Researcher: The target is the teichoic acid transport system ATP-binding protein from Listeria fleischmannii.

Target sequence: MAPTSGELESKGTVSLLAIGSALKPNLTGVENIQLKMLMMDFKQKEIDERIEKIIEFTELEEFIHQPIKHYSSGMRARLGFGIAIQTSPDILIIDEALSVGDSSFYQKCLDEIERMKVEGKTILFL

Starting minibinder: MILLRINKRVAKNGKYRAIIDVPKADGDGYLVVIFEVDASIPIDKYVIADIMRNAVEELRKEGYDKEADMLEKMLKKYLKLIQ

In silico complex, binder last:
Amino acid sequence: MAPTSGELESKGTVSLLAIGSALKPNLTGVENIQLKMLMMDFKQKEIDERIEKIIEFTELEEFIHQPIKHYSSGMRARLGFGIAIQTSPDILIIDEALSVGDSSFYQKCLDEIERMKVEGKTILFL
Amino acid sequence: MILLRINKRVAKNGKYRAIIDVPKADGDGYLVVIFEVDASIPIDKYVIADIMRNAVEELRKEGYDKEADMLEKMLKKYLKLIQ
């Protein structure tokens, strides 16, 4: 006679909302910022209040209204990382050192991460 | 470089969002995997590990095996750290 095994139900505490390319090449830098922030559940008013600061952080003002398919790989990295950092996550876990372009932009990113740590955000480098 | 980000902002549906950015294996850009997390459940080191594990699974389902391998390496580092 085989023993009875009772197994507990599984429940989803984490559910997939979206998966895909982080940036859309046919959209402008501004449109990509808006799309990414909407996917992160920011309201349009919040986006409007933050978008100029995000653009300034990326240092892409001159190009921000052009489709990102025309950006260099470095410009796309600046945009992607700028969005990620400037939305001020409460928890940020980073695998490997930052590789986001020239040394001045790298330092800018580190300064923002340090500010987040001072504010009590959880930052972990693996 | 892989990033895992969590915003503890609770939406009207009572959930937080967790986002993982993974470099595309072809070297051109990033994939993003976005999860909702029940806000009634405290976010701790084990929930974070579960988020990464689920992201590895979803990446493999979509055929992003190389990206899933990269994230699995990150997960292993994280699991070792939180022992």

The structures and binding effects discussed here are computed predictions, not measurements.

What happens in the first round, with binder edits V32→A, F35→V and D50→E?

Modeller: They are predicted to strengthen binding, and this becomes the working design. On the binder's third strand, A32 keeps the backbone hydrogen bond to target G20 and the contact with target A22, while V35 still covers target V14, S15 and L16. In the first helix, E50 reaches target S10 and V14, where the shorter aspartate had no steady partner. Smaller strand residues may let the backbones pair more comfortably, but no edit can be credited alone.

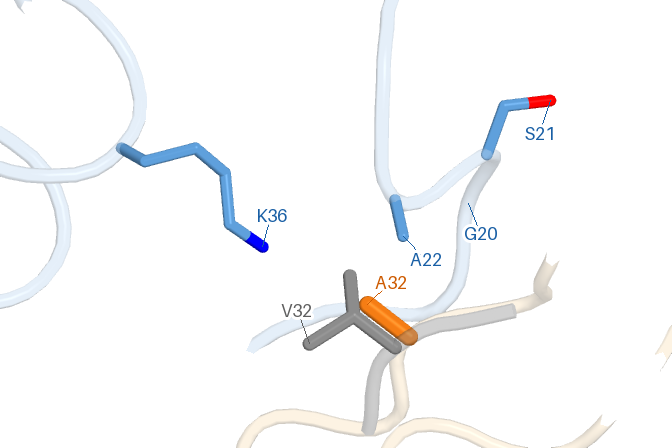
V32→A beside target G20, S21, A22 and K36, with the old side chain gray, the new one orange and target residues blue. Here and below, any dashes link polar atoms that lie close in one sampled model; the text follows the consensus of the predictions, so the two can differ.

Researcher: What about I2→H with A32→Y?

Modeller: The predicted effect is strongly negative. H2, on the first strand, keeps the backbone bond to target D95. Y32 spreads across target A18 through A22 and reaches target M39, but nearby binder residues K24 and L31 lose contacts. The ring may crowd a spot that suits a small side chain.

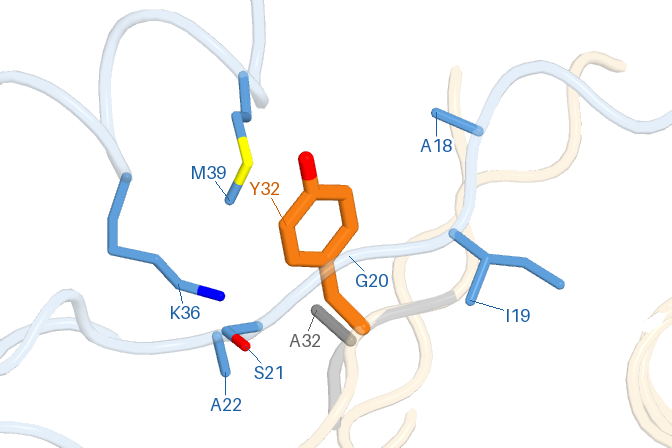
A32→Y with target A18 through A22, K36 and M39.

Researcher: And E36→I with V37→L, on the third strand?

Modeller: That pair is inferior by the score. I36 retains the backbone bond to target S15 but loses glutamate's contact with target L17, and L37 only grazes target T13. The added hydrophobic bulk apparently finds little to cover.

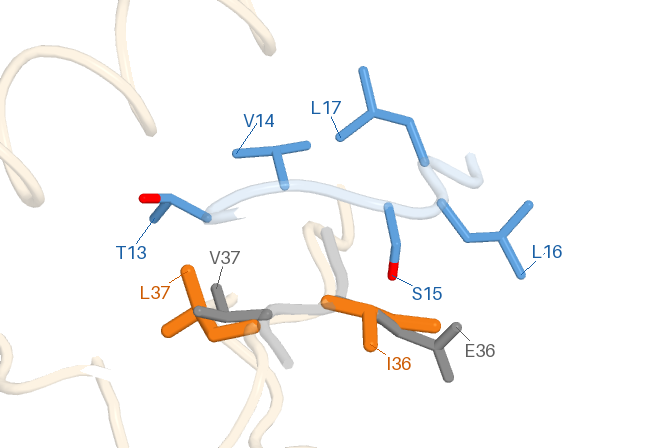
E36→I and V37→L along target T13 through L17.

Researcher: How do K8→Y and I51→E fare?

Modeller: They are expected to reduce affinity sharply. The complex can no longer be placed reliably, so the new contacts are unknown. Loop residue K8 had a backbone hydrogen bond to target D90, and helix residue I51 lay against target V14. Removing a positive charge beside an aspartate could hurt, as could putting a charge against a valine.

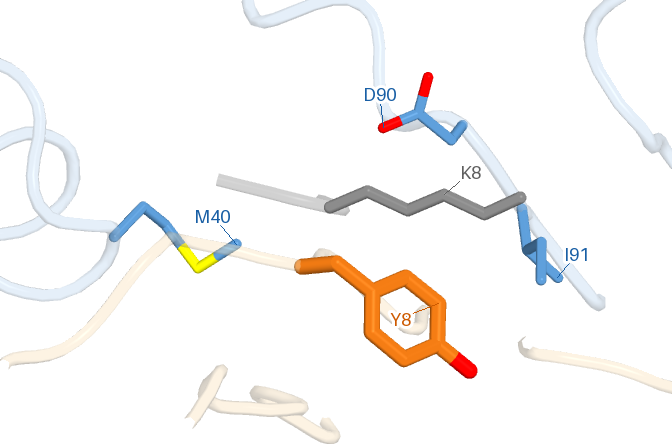
K8→Y laid onto the earlier pose, near target M40, D90 and I91.

Researcher: Suppose we take L4→F, V47→Y and I51→L?

Modeller: Binding is predicted to weaken. F4 keeps leucine's backbone bond and contact with target I93. In the first helix, Y47 joins L51 against target V14, while binder E50 loses that contact and binder I43 leaves target I91. The larger rings may displace existing packing as much as they add to it.

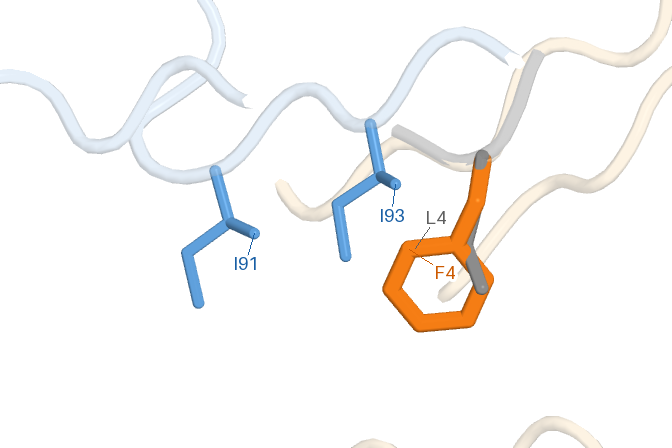
L4→F beside target I91 and I93.

Researcher: What comes of I6→A, L31→R and Y64→W?

Modeller: The predicted effect is negative. A6 preserves the first strand's backbone bonds to target D90 and I91, but offers less side chain to bury. Strand residue R31 still meets target I19 but loses target G20, and loop residue W64 only brushes the isoleucine that tyrosine rested on. Poorer hydrophobic cover is a plausible cause.

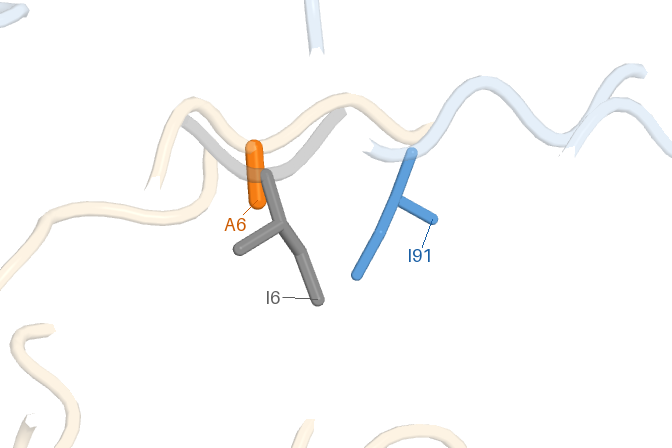
I6→A next to target I91.

Researcher: Take M1→K, N7→S and I34→W.

Modeller: Predicted binding is essentially unchanged, so the working design stays. On the third strand, W34 keeps its backbone bonds and adds target A18, K36 and M40 to its contacts. Meanwhile K1 gives up target F81 and I94, and loop residue S7 loses target M40, P89 and a hydrogen bond to target T87. Gains and losses may cancel.

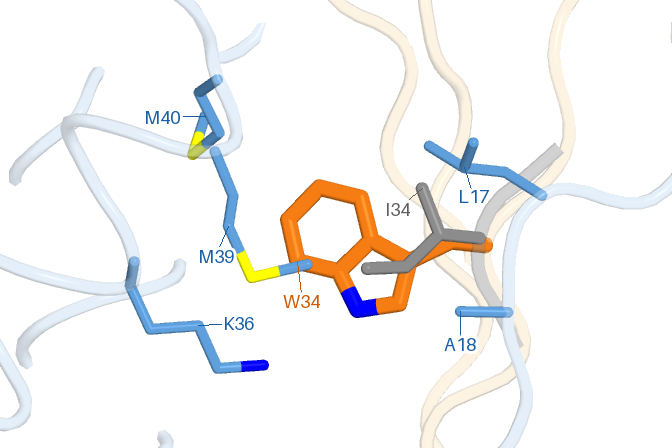
I34→W among target L17, A18, K36, M39 and M40.

Researcher: What do I2→T and D44→N do?

Modeller: They are expected to reduce affinity. T2 keeps the backbone bond to target D95, and loop position 44 has no steady partner in either form. Binder K24 and E50 each lose some contact elsewhere, but the edited sites themselves don't explain the result.

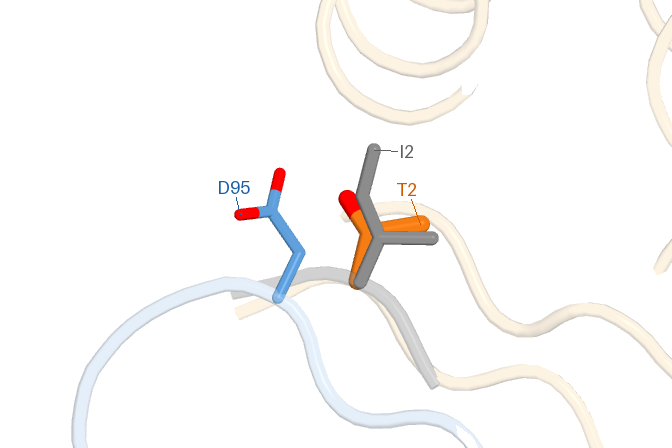
I2→T beside target D95.

Researcher: How about R5→V, N7→M and R9→Y?

Modeller: The design is about level by the score and is set aside. V5 removes a positive charge near target K36 but loses target A84. M7 lies against target F42, T87 and P89, while Y9 forfeits the loop's salt bridge to target E46. Relief from repulsion may offset the lost attraction.

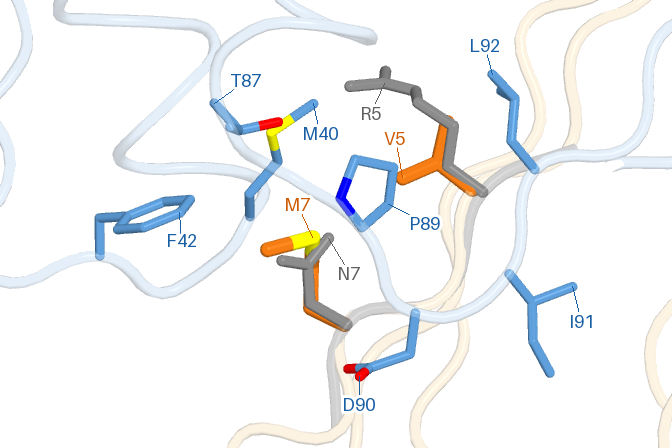
N7→M and R5→V with target M40, F42, T87 and P89 through L92.

Researcher: And I19→L with V35→G?

Modeller: These are predicted to weaken binding. L19, on the second strand, meets target M40 just as isoleucine did. G35 only skims the target strand where valine covered target V14, S15 and L16. Glycine also makes a strand more flexible, so it is the likelier cause.

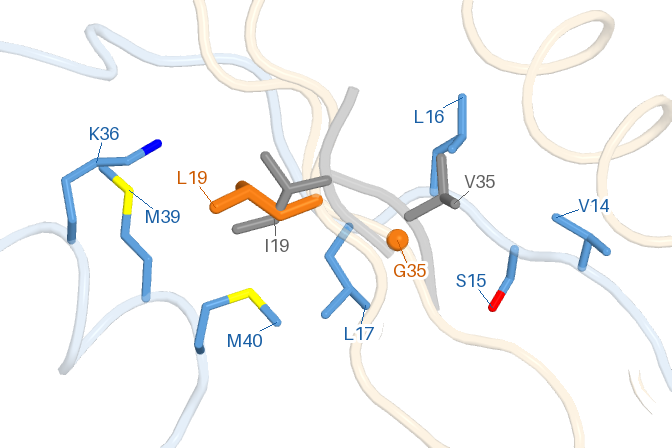
V35→G and I19→L with target V14 through L17, K36, M39 and M40.

Researcher: What is the result of R5→H and A11→K?

Modeller: The pair is expected to enhance affinity, and it becomes the working design. Histidine, usually neutral, removes arginine's like charge near target K36, keeps target A84 and P89, and adds target M40. Unlike valine earlier, it seems to ease repulsion while still filling the site. In the following loop, K11 rests against the oppositely charged target D41, which alanine hardly reached. Either edit or both could be responsible.

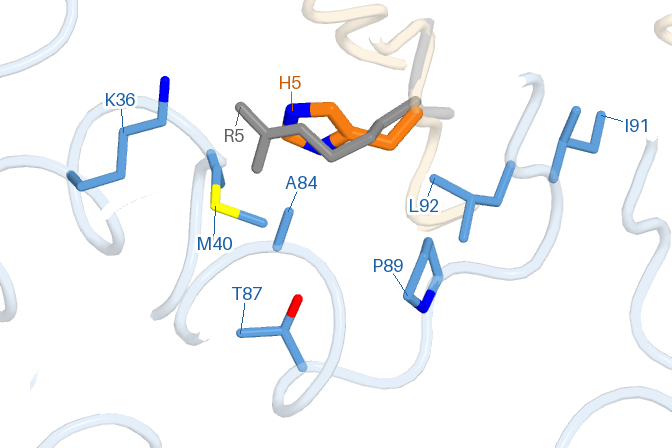
R5→H amid target K36, M40, A84, T87, P89, I91 and L92.

Researcher: What about E50→M, E58→R and L59→H in the first helix?

Modeller: The predicted effect is negative. M50 trades target K11 for target T13, removing an acid from beside a lysine. R58 still touches target L16, and H59 target I19. A more polar residue against that isoleucine may cost something, but the contacts change too little to say.

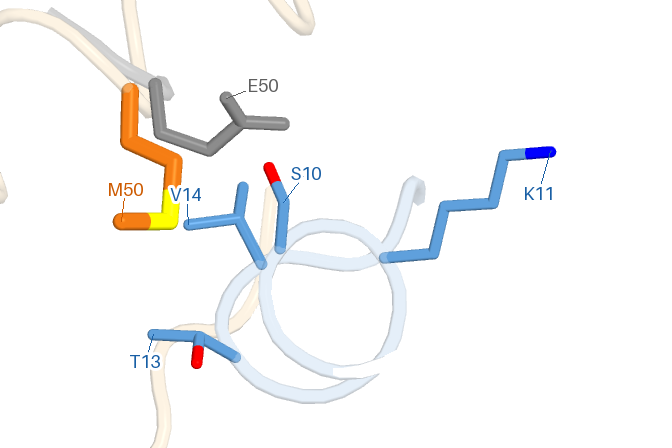
E50→M near target S10, K11, T13 and V14.

Researcher: Consider L4→Y, I43→E and K77→E.

Modeller: That set is far inferior by the score. E77, in the second helix, loses lysine's salt bridge to target D95 and its contact with target L126. Loop residue E43 puts a charge against hydrophobic target I91. Y4 keeps its backbone bond to target I93 and also reaches target I91, bringing a hydroxyl into a greasy patch. Each could contribute.

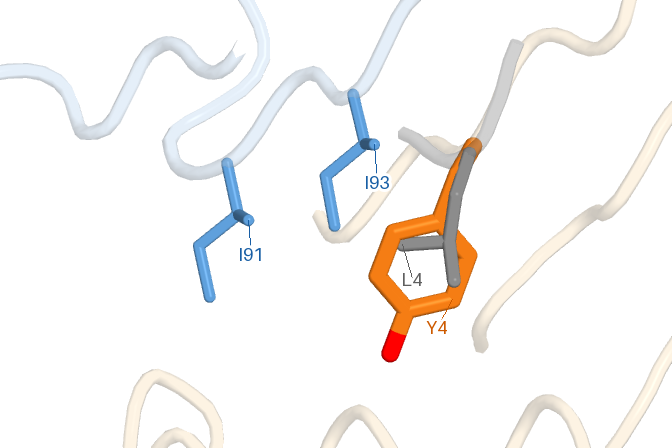
L4→Y against target I91 and I93.

Researcher: How do V35→N, P42→M and K77→Y compare?

Modeller: Affinity is expected to fall. Polar N35 makes only glancing contact where valine sat on target V14. Y77 keeps target L126 but cannot form the salt bridge to target D95. Loop position 42 has no steady partner before or after, so the other edits offer the readier explanation.

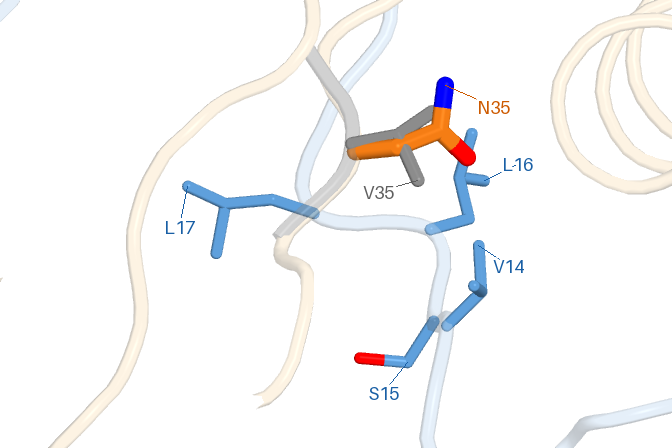
V35→N along target V14 through L17.

Researcher: What happens with L3→P, L4→Q and L81→M?

Modeller: They are predicted to weaken binding greatly. The pose shifts, and the first strand loses its backbone bonds to target I93 and D95. P3 leaves target F81 and I94, Q4 has no steady partner, and helix residue M81 loses target L124. Proline lacks a backbone NH and fits strands poorly, so it probably helps undo the pairing.

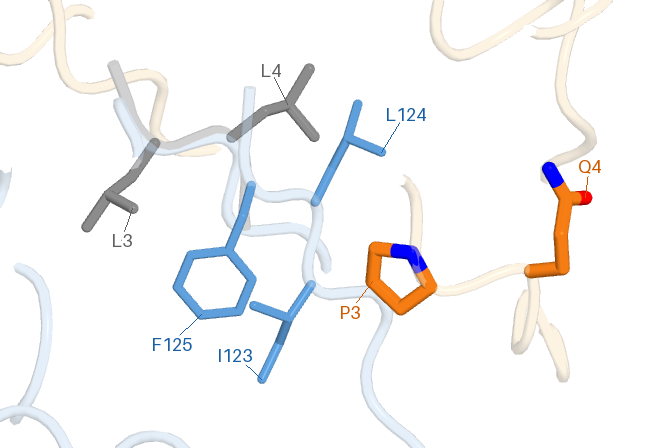
L3→P and L4→Q near target I123, L124 and F125, with the old binder laid onto the new pose.

Researcher: And N7→M with E36→S?

Modeller: This is inferior by the score. M7 adds target M40, T87 and S88, and S36 retains the backbone bond to target S15 and the contact with target L17. Binder H5, V37 and E50 lose contacts elsewhere, but no clear cause emerges. Both rounds that replace E36 score lower, though each includes another edit.

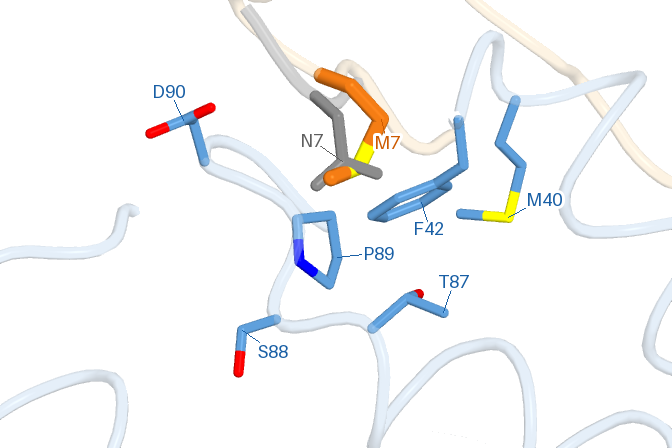
N7→M with target M40, F42 and T87 through D90.

Researcher: What about K24→A and E50→S?

Modeller: The predicted effect is roughly neutral, and the working design stands. Loop residue A24 loses the hydrogen bond to target S21. S50 only grazes target S10 and V14 and leaves target K11. These contacts appear dispensable, which cautions against crediting E50 for the first round's gain.

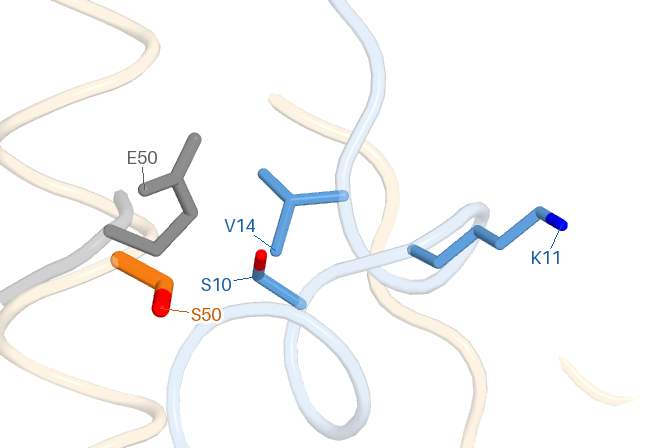
E50→S near target S10, K11 and V14.

Researcher: Suppose we combine L4→Y, D28→N and E62→D?

Modeller: Affinity is expected to drop steeply. Neutral N28 loses its loop's salt bridge to target R76, while helix residue D62 still touches target I19. Y4 keeps its backbone bond to target I93, but binder I48 loses contact with that residue, suggesting disturbed packing.

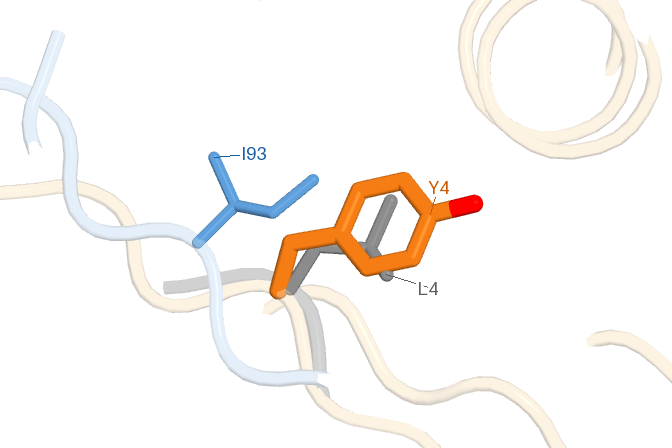
L4→Y beside target I93.

Researcher: And L4→A with D28→E?

Modeller: The predicted effect is strongly negative. A4 holds the backbone bond to target I93, yet binder I48 again loses that contact. E28 keeps the charge but not the salt bridge to target R76, so reach and geometry seem to matter too. The two effects cannot be separated.

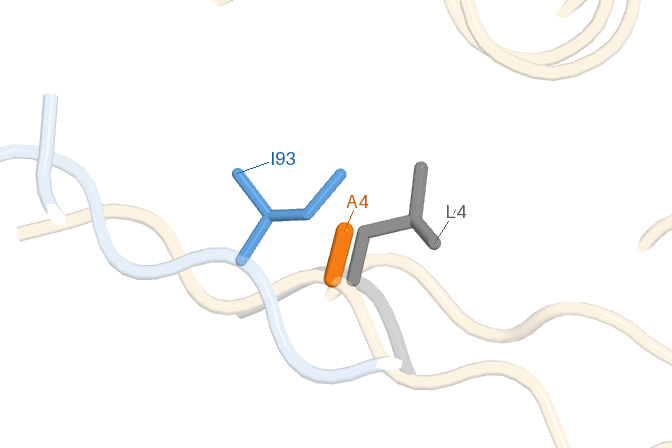
L4→A beside target I93.

Researcher: Which design is best overall?

Modeller: The one carrying V32→A, F35→V, D50→E, R5→H and A11→K. It is far superior to the start by the score, and its interface is predicted with confidence.

Final sequence: MILLHINKRVKKNGKYRAIIDVPKADGDGYLAVIVEVDASIPIDKYVIAEIMRNAVEELRKEGYDKEADMLEKMLKKYLKLIQ

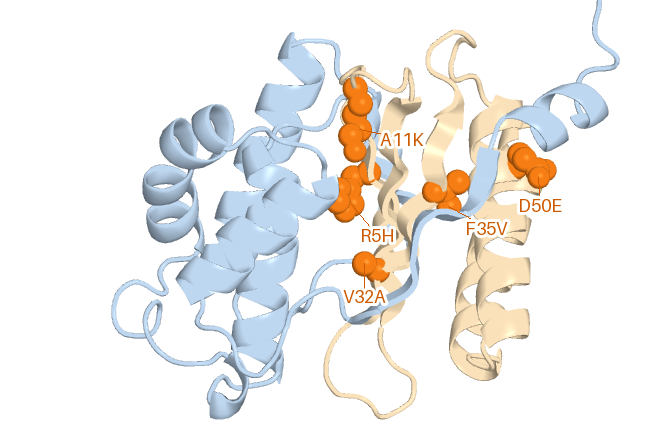
The whole final complex, with the target pale blue, the binder pale orange and side chains that differ from the start as orange spheres.

Researcher: What does this target want from a binder?

Modeller: The predictions favor backbone pairing along two target strands: binder positions 2 to 8 with target D90 to D95, and binder positions 30 to 38 with target T13 to A22. Since edits came in groups, the side-chain preferences are inferences.

Leucine looks best at binder position 4, as every round that replaces it, with something larger, smaller or more polar, scores lower. The predictions also favor a small residue at 32, a compact hydrophobic one at 35, and a mostly neutral one at 5 that fills the space near target M40, A84 and P89. Nonpolar binder residues 6, 43, 48 and 51 suit the patches formed by target I91, I93 and V14.

Around these, the favored design keeps E36 and places binder D28 by target R76, binder K77 by target D95, and binder K8 and K11 by target D90 and D41. Binder positions 24 and 50 look more forgiving. The predictions argue against proline or glycine in the pairing strands, large rings at 4 or 32, and new charges against the hydrophobic patches.